Side-chain swaps in a minibinder against a Nocardioidaceae HTH hxlR-type domain-containing protein

The starting design was an 82-residue minibinder that laid two helices against its target, an HTH hxlR-type domain-containing protein from Nocardioidaceae.

Target sequence: MTLNLTYGDLGDACAAAHALDLIGDRWSLIVVRELMFGPRTARDLESSVIGVSADELKDRLQFLEHAGVVVETELGYITKTTAYALTPWGRELETILGALGRWAHGSSRFPIMTAGMTPSGVMVAMRTMVPAGSATTPEPISVAWELTDVRRPDAAPQQFRLLWTGNQFDLAEGTLEDADVTVAGDSTAWTGVVFMGFPVDAAIAEAGLRVEGDRAALDRVLGLFADTLAEAS

Starting design: GKEDLEELDEKIMQLEKELEAARKEYKSFKKEIKKKGKATSEDKEKLEEIAKEMFRIWLEINKVFVEKLKLMKKLKKEEEKQ

Co-folded model of the target and the binder:
């Protein structure tokens, strides 16, 4: 009988080794990523965590709850459904996701695949690329997104909002009335614009991306991500 | 079966090569426009057409990924029945 030993069981007291005991599983950080913008049901997570089985997800959620990373909660007003949310400690993992992404971009032997991302995936990636206090705007900028996912055609659109004031880049789930610019469409189209450097007008023409309002404001936001594959090197 | 996954992977690889070629054309043409200092209306139209082609290829890559995911789910389900 082979025991499934932790690093702690093997006598490694390193804090990084302990972190791997908590979140080093194949699914743990991807589940965390999909919870970064708010609570999700197990059904939503199974859909957005590509490749996970219902049993694998159940085991992961139970472990993460026991470890204090997630907490069970309820969604809905009239029909209450069991959902999962990050604890305050679990939300701290966002900076780690950002660091992992930055490090992984340096891989020459296994380069990051040039494919689309889930709505949560692309928006977490955007938020992790703008460390606190790193981006300053002289005039307030607000953006609202409504994103669909071609890989999940039956899922409801996800909504995100940006309030960028001074050095505060506040990107969150939710709606925003009277935003300076609104963006609606598939998260693949948005991934192409923000991370592949494709021109907004091409996404409008070819992918049905809808952009209404202050295009200059959107261009300033996109400028934070200008180091893309479309730029000359 | 698994041969079908390999075909989808090969298609993705081919499309990625086409996207890179279009991206190189886009960058090269933008560089030429910068050297002139001013883009004509014809230059802007050509840039726009290349950009549309890059996006079209990007969308096709992602459609093939969706097909691949559907096939992977089908094969995993068949393995669990056996």
């Amino acid at each position: 009988m082979t025991l499934n030993l932790t690093y702690g069981d093997l006598g490694d007291a390193c804090a990084a080794a302990h972190a791997l005991d908590l979140i080093g599983d194949r699914w743990s950080l991807i589940v965390v990523r999909e919870l970064m913008f708010g609570p999700r049901t197990a059904r939503d997570l199974e859909s957005s965590v590509i490749g996970v089985s219902a049993d694998e997800l159940k085991d992961r959620l139970q472990f993460l709850e026991h470890a204090g990373v997630v907490v069970e909660t309820e969604l809905g007003y009239i029909t209450k459904t069991t959902a999962y949310a990050l604890t305050p400690w679990g939300r701290e993992l966002e900076t780690i996701l950002g660091a992992l992404g930055r490090w992984a971009h340096g891989s020459s032997r296994f380069p990051i695949m040039t494919a689309g991302m889930t709505p949560s995936g692309v928006m977490v990636a955007m938020r992790t690329m703008v460390p606190a206090g790193s981006a300053t705007t002289p005039e307030p900028i607000s953006v609202a997104w409504e994103l669909t996912d071609v890989r999940r055609p039956d899922a409801a659109p996800q909504q995100f909002r940006l309030l960028w004031t001074g050095n505060q880049f506040d990107l969150a789930e939710g709606t925003l009335e009277d935003a300076d610019v609104t963006v609606a469409g598939d998260s693949t189209a948005w991934t192409g614009v923000v991370f592949m450097g494709f021109p907004v007008d091409a996404a409008i023409a070819e992918a049905g991306l809808r952009v209404e309002g202050d295009r200059a404001a959107l261009d300033r936001v996109l400028g934070l991500f200008a180091d893309t594959l479309a730029e000359a090197s | 079966g698994k041969e079908d996954l390999e075909e989808l992977d090969e298609k993705i690889m081919q499309l990625e090569k086409e996207l890179e070629a279009a991206r190189k054309e886009y960058k090269s043409f933008k560089k030429e426009i910068k050297k002139k200092g001013k883009a004509t209306s014809e230059d802007k139209e050509k840039l726009e057409e290349i950009a549309k082609e890059m996006f079209r290829i990007w969308l096709e890559i992602n459609k093939v990924f969706v097909e691949k995911l559907k096939l992977m789910k089908k094969l995993k389900k068949e393995e669990e029945k056996q």

Binder helix 2 made most of the contact. Its W58 lay among target T114, A115, T188, G192, M196 and F198, its F55 covered a helical patch around target A202 and A203, and its N62 hydrogen-bonded to the backbone of target G116. From helix 1, L19 reached target F198. All structures and binding outcomes here were computed, and none was checked by experiment. Each variant was built on the best design so far, the incumbent, and compared with it.

Carrying W58N, the binder was predicted to bind less well than the starting design. The tryptophan had filled a largely nonpolar site and hydrogen-bonded to the backbone of target T188, whereas asparagine only grazed target A115 and T188. Binder N62 also lost its hydrogen bond. A small polar side chain probably left too much of this surface uncovered, and the swap was dropped.

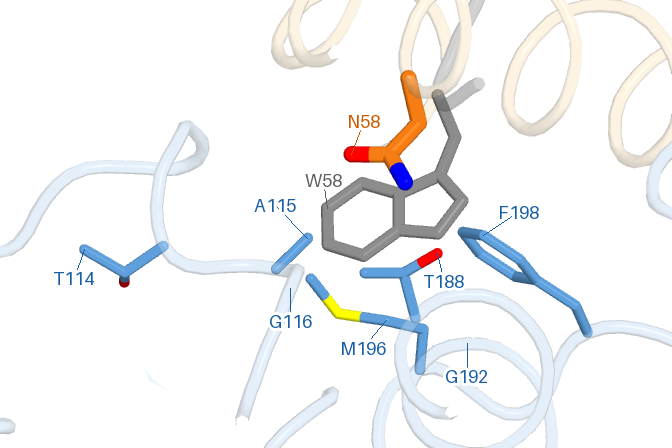
W58N is shown with the old side chain in gray, the new one in orange and target residues, including T114, T188, M196 and F198, in blue. These views use one predicted model apiece and draw its polar contacts as dashes; some don't hold up in repeat predictions, and the text doesn't count them.

For Y26F with L59M, the computed result was parity with the incumbent. On helix 1, Y26 had skimmed target P199, while F26 met target L229. On helix 2, M59 kept the leucine's contact with target A207 and added T188. Binder W58 lost its hydrogen bond, however, so gains and losses may have cancelled. Neither swap was kept.

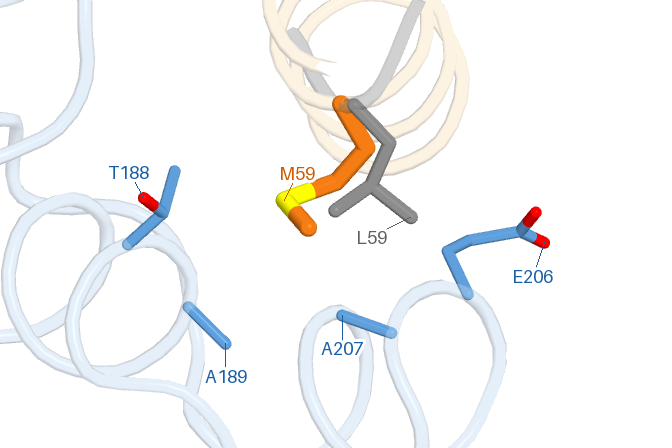
L59M is shown beside target T188, A189, E206 and A207.

Set against the incumbent, the variant with W58F and F65Y was predicted to bind tighter. F58 retained most of the tryptophan's neighbours without the hydrogen bond to target T188, suggesting that a nonpolar ring mattered more there than the bond. Farther along helix 2, Y65 added target M113 to the existing contact with A115. Their contributions could not be separated, and both swaps were carried forward.

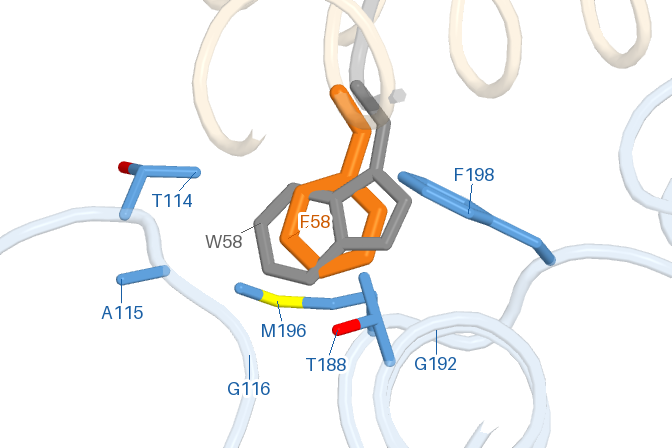
W58F is shown among target T114, A115, T188, M196 and F198.

The thing to know about F55V was that it strengthened the modelled interaction. Valine kept target F198, A202, A203 and E206 but gave up A189, V193 and A207. Meanwhile binder L19 regained target F198, and binder Y26 settled against target P199. The smaller hydrophobic side chain may have let helix 1 seat more closely. This variant became the incumbent.

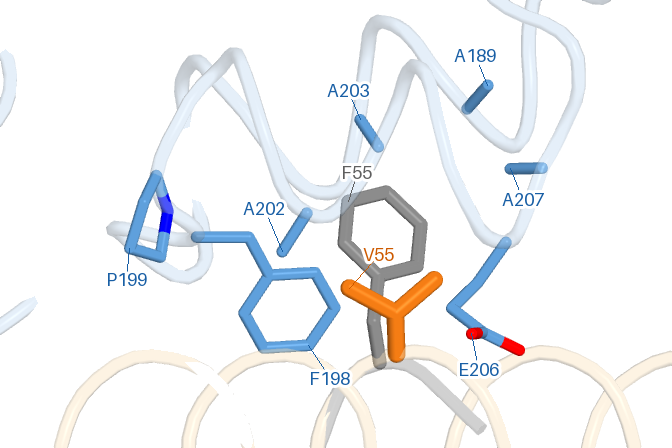
F55V is shown against target F198, A202, A203 and E206.

With K52M and L59I made on helix 2, binding was expected to be comparable. M52 touched target A202 and E206 as the lysine had, and I59 took over the leucine's contact with target A207. Neither found a new partner, and the helix 1 contacts with target F198 and P199 lapsed. The incumbent stayed.

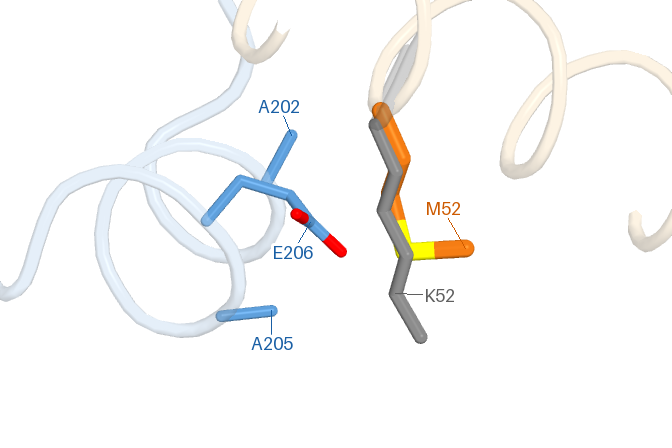
K52M is shown with target A202, A205 and E206.

Carrying E16M and K77R, the binder was unchanged in predicted binding. On helix 1, methionine rested against target loop residues M113 and T114, which the glutamate had only brushed, but this brought no evident benefit. Binder position 77 made no lasting contact as lysine or arginine. Both swaps were set aside.

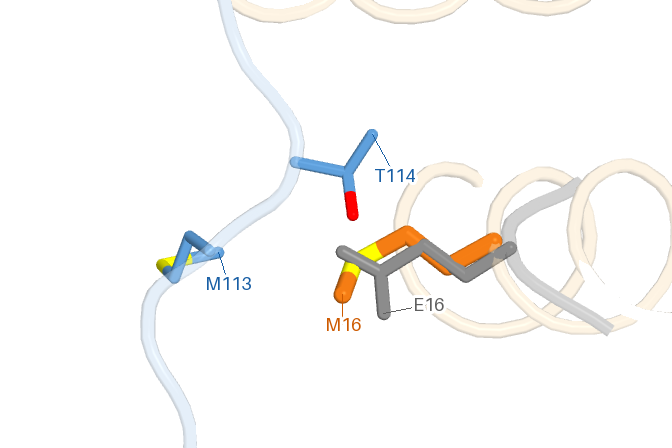
E16M is shown next to target M113 and T114.

For Y26V, the predicted result was binding on a par with the incumbent. The shorter valine no longer reached target P199, and binder V55 lost target A203. The tyrosine's contact therefore seemed dispensable, although Y26 remained in the design.

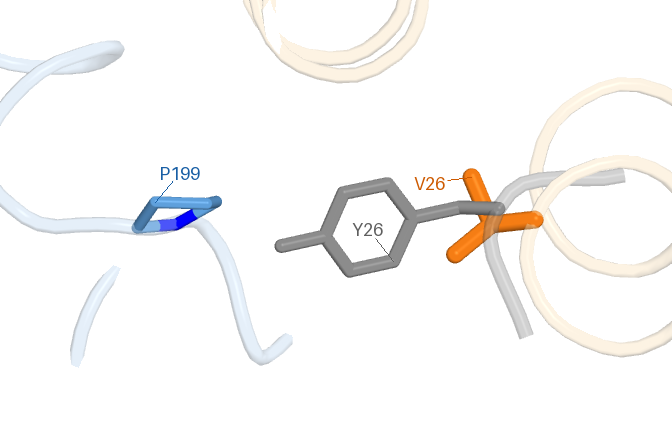
Y26V is shown with target P199.

Compared with the incumbent, the variant with L19F and L59M bound tighter in the prediction. L19 had touched only target F198, whereas F19 spanned T114, M196 and F198, a surface it shared with binder F58. M59 again added target T188, while binder R56 lost its salt bridge to target E206. Because L59M had earlier been part of a neutral pair, the broader ring at position 19 was the likelier cause, but no variant isolated it. Both swaps were carried forward.

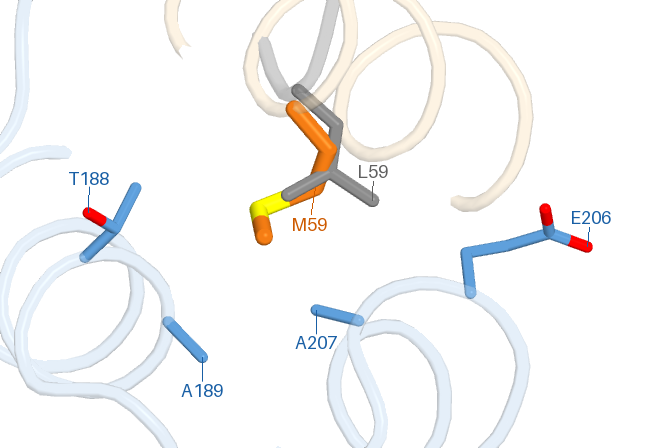
L59M is shown with target T188, A189, E206 and A207.

The main point about F19V with M54N was that the pair weakened the computed interaction. V19 held on to target T114 but lost M196 and F198. On helix 2, N54 still touched target F198, now presenting a polar amide where methionine had been. Either swap could have thinned the hydrophobic cover over that ring, and neither was kept.

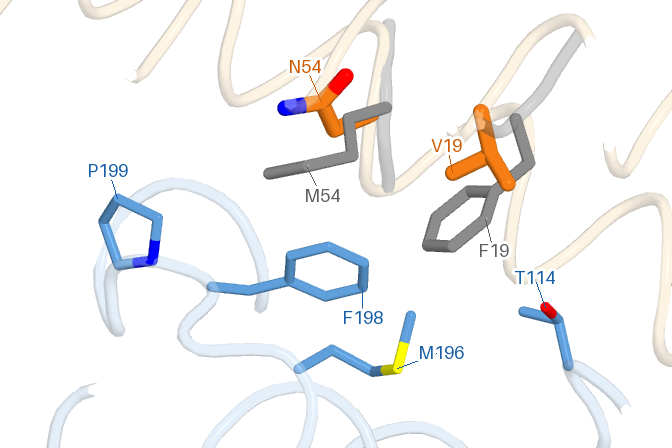
F19V and M54N are shown with target T114, M196, F198 and P199.

If E16D and M54F were made, binding was expected to stay about the same. D16 hydrogen-bonded to target T114, which the glutamate had simply leaned against, and F54 added target G197 to the methionine's contact with F198. Binder R56 recovered its salt bridge, but binder F19 lost target F198, perhaps because the two binder rings competed for it. The incumbent stood.

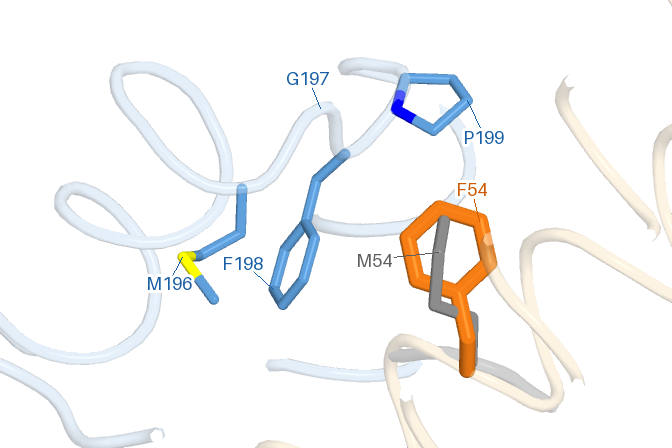
M54F is shown beside target M196, G197, F198 and P199.

Carrying E16P, the binder matched the incumbent in predicted binding. Proline touched target T114 as glutamate had. It often distorts helices, yet no cost was evident here, and the contact apparently needed no charge. The swap was not adopted.

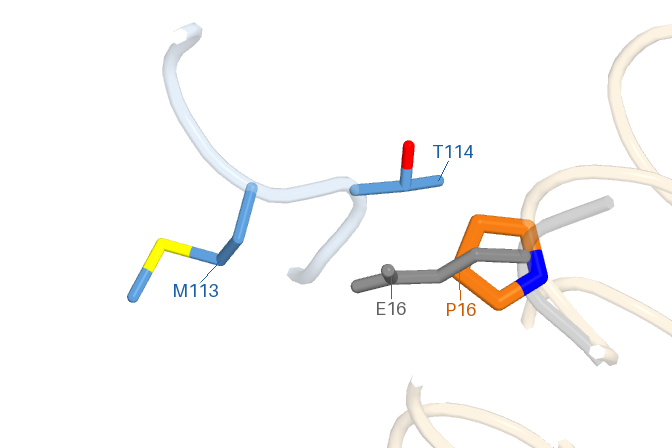
E16P is shown with target M113 and T114.

For R23K with R56A, modelled binding came out level with the incumbent. Binder R23 had only glancing contact with target M196, A230 and S233, and lysine held none steadily. Binder position 56 hardly reached target E206 as either arginine or alanine. Both arginines seemed to contribute little by this stage, and the incumbent was retained.

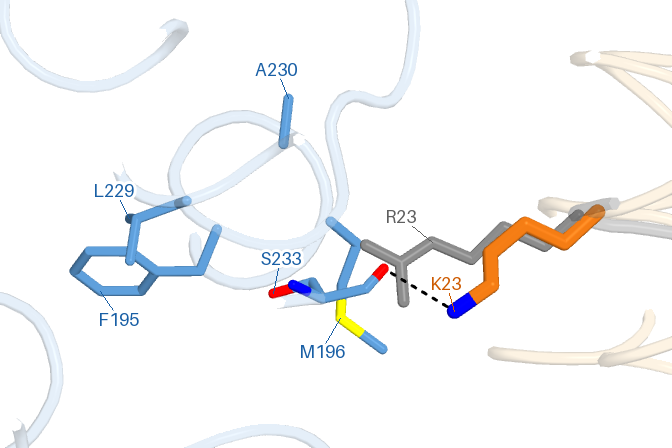
R23K is shown near target M196, L229, A230 and S233.

Against the incumbent, the variant with F19E and Y26M was predicted to bind more weakly. E19 lost target T114 and F198 and scarcely reached M196, while M26 lost target P199. Since Y26V had shed that same P199 contact without cost, the likelier cause was trading a ring for a charge beside a hydrophobic patch. Both swaps were discarded.

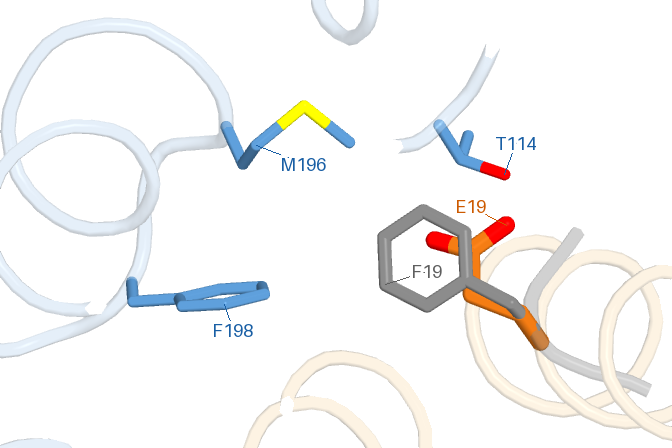
F19E is shown with target T114, M196 and F198.

The thing to note about R23M with Y65Q was that the pair left the predicted interaction about as strong as before. M23 lay against target M196, which the arginine had only skimmed, while Q65 largely gave up the tyrosine's hold on target M113 and A115. The effects may have offset each other, or both may have been small. Neither swap was taken up.

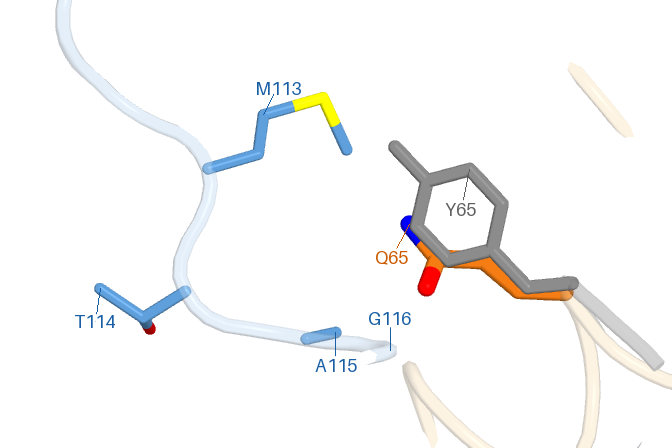
Y65Q is shown alongside target M113, T114, A115 and G116.

With M54F and N62Y made, binding was expected to be poorer. Y62 reached target V150 and hydrogen-bonded to T188, but lost the asparagine's contact with target A115 and its bond to the G116 backbone. F54 added target P199, while binder F19 came away from target T114 and F198. M54F had been tolerated alongside E16D, so the bulky tyrosine, alone or combined with F54, probably disturbed the fit. The incumbent stayed.

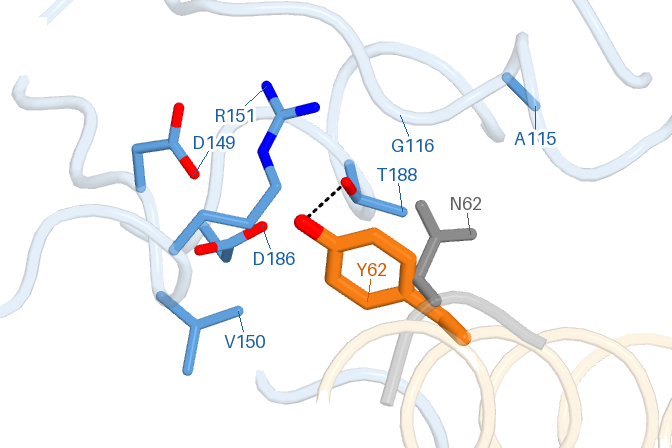
N62Y is shown among target A115, G116, V150, R151 and T188.

The best design overall carried L19F, F55V, W58F, L59M and F65Y. It was predicted to bind far better than the start, and its interface was modelled with confidence.

Final design: GKEDLEELDEKIMQLEKEFEAARKEYKSFKKEIKKKGKATSEDKEKLEEIAKEMVRIFMEINKVYVEKLKLMKKLKKEEEKQ

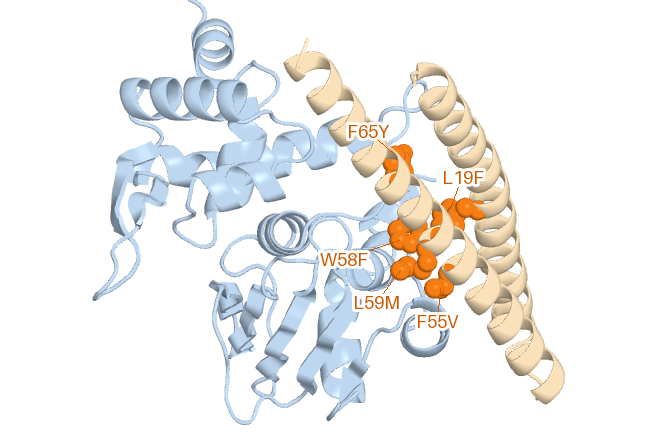
The whole final complex is shown with the target in pale blue, the binder in pale orange and the side chains that differ from the start as orange spheres.

The predictions favored hydrophobic cover over target T114, M196 and F198, supplied by phenylalanines at binder positions 19 and 58, with M54 also against target F198. At binder position 55, facing the target's alanine-rich helix, they preferred compact valine to a ring. They also appeared to favor binder N62, with its hydrogen bond to the target G116 backbone. Binder M59 and Y65 extended the contact to target T188 and M113, though neither was shown to help alone, and binder positions 16, 23, 26, 52, 56 and 77 tolerated change. The swaps to avoid were a small polar residue at binder position 58 and, on the less certain evidence of paired swaps, a small or charged one at 19, a polar one at 54 and a bulky ring at 62.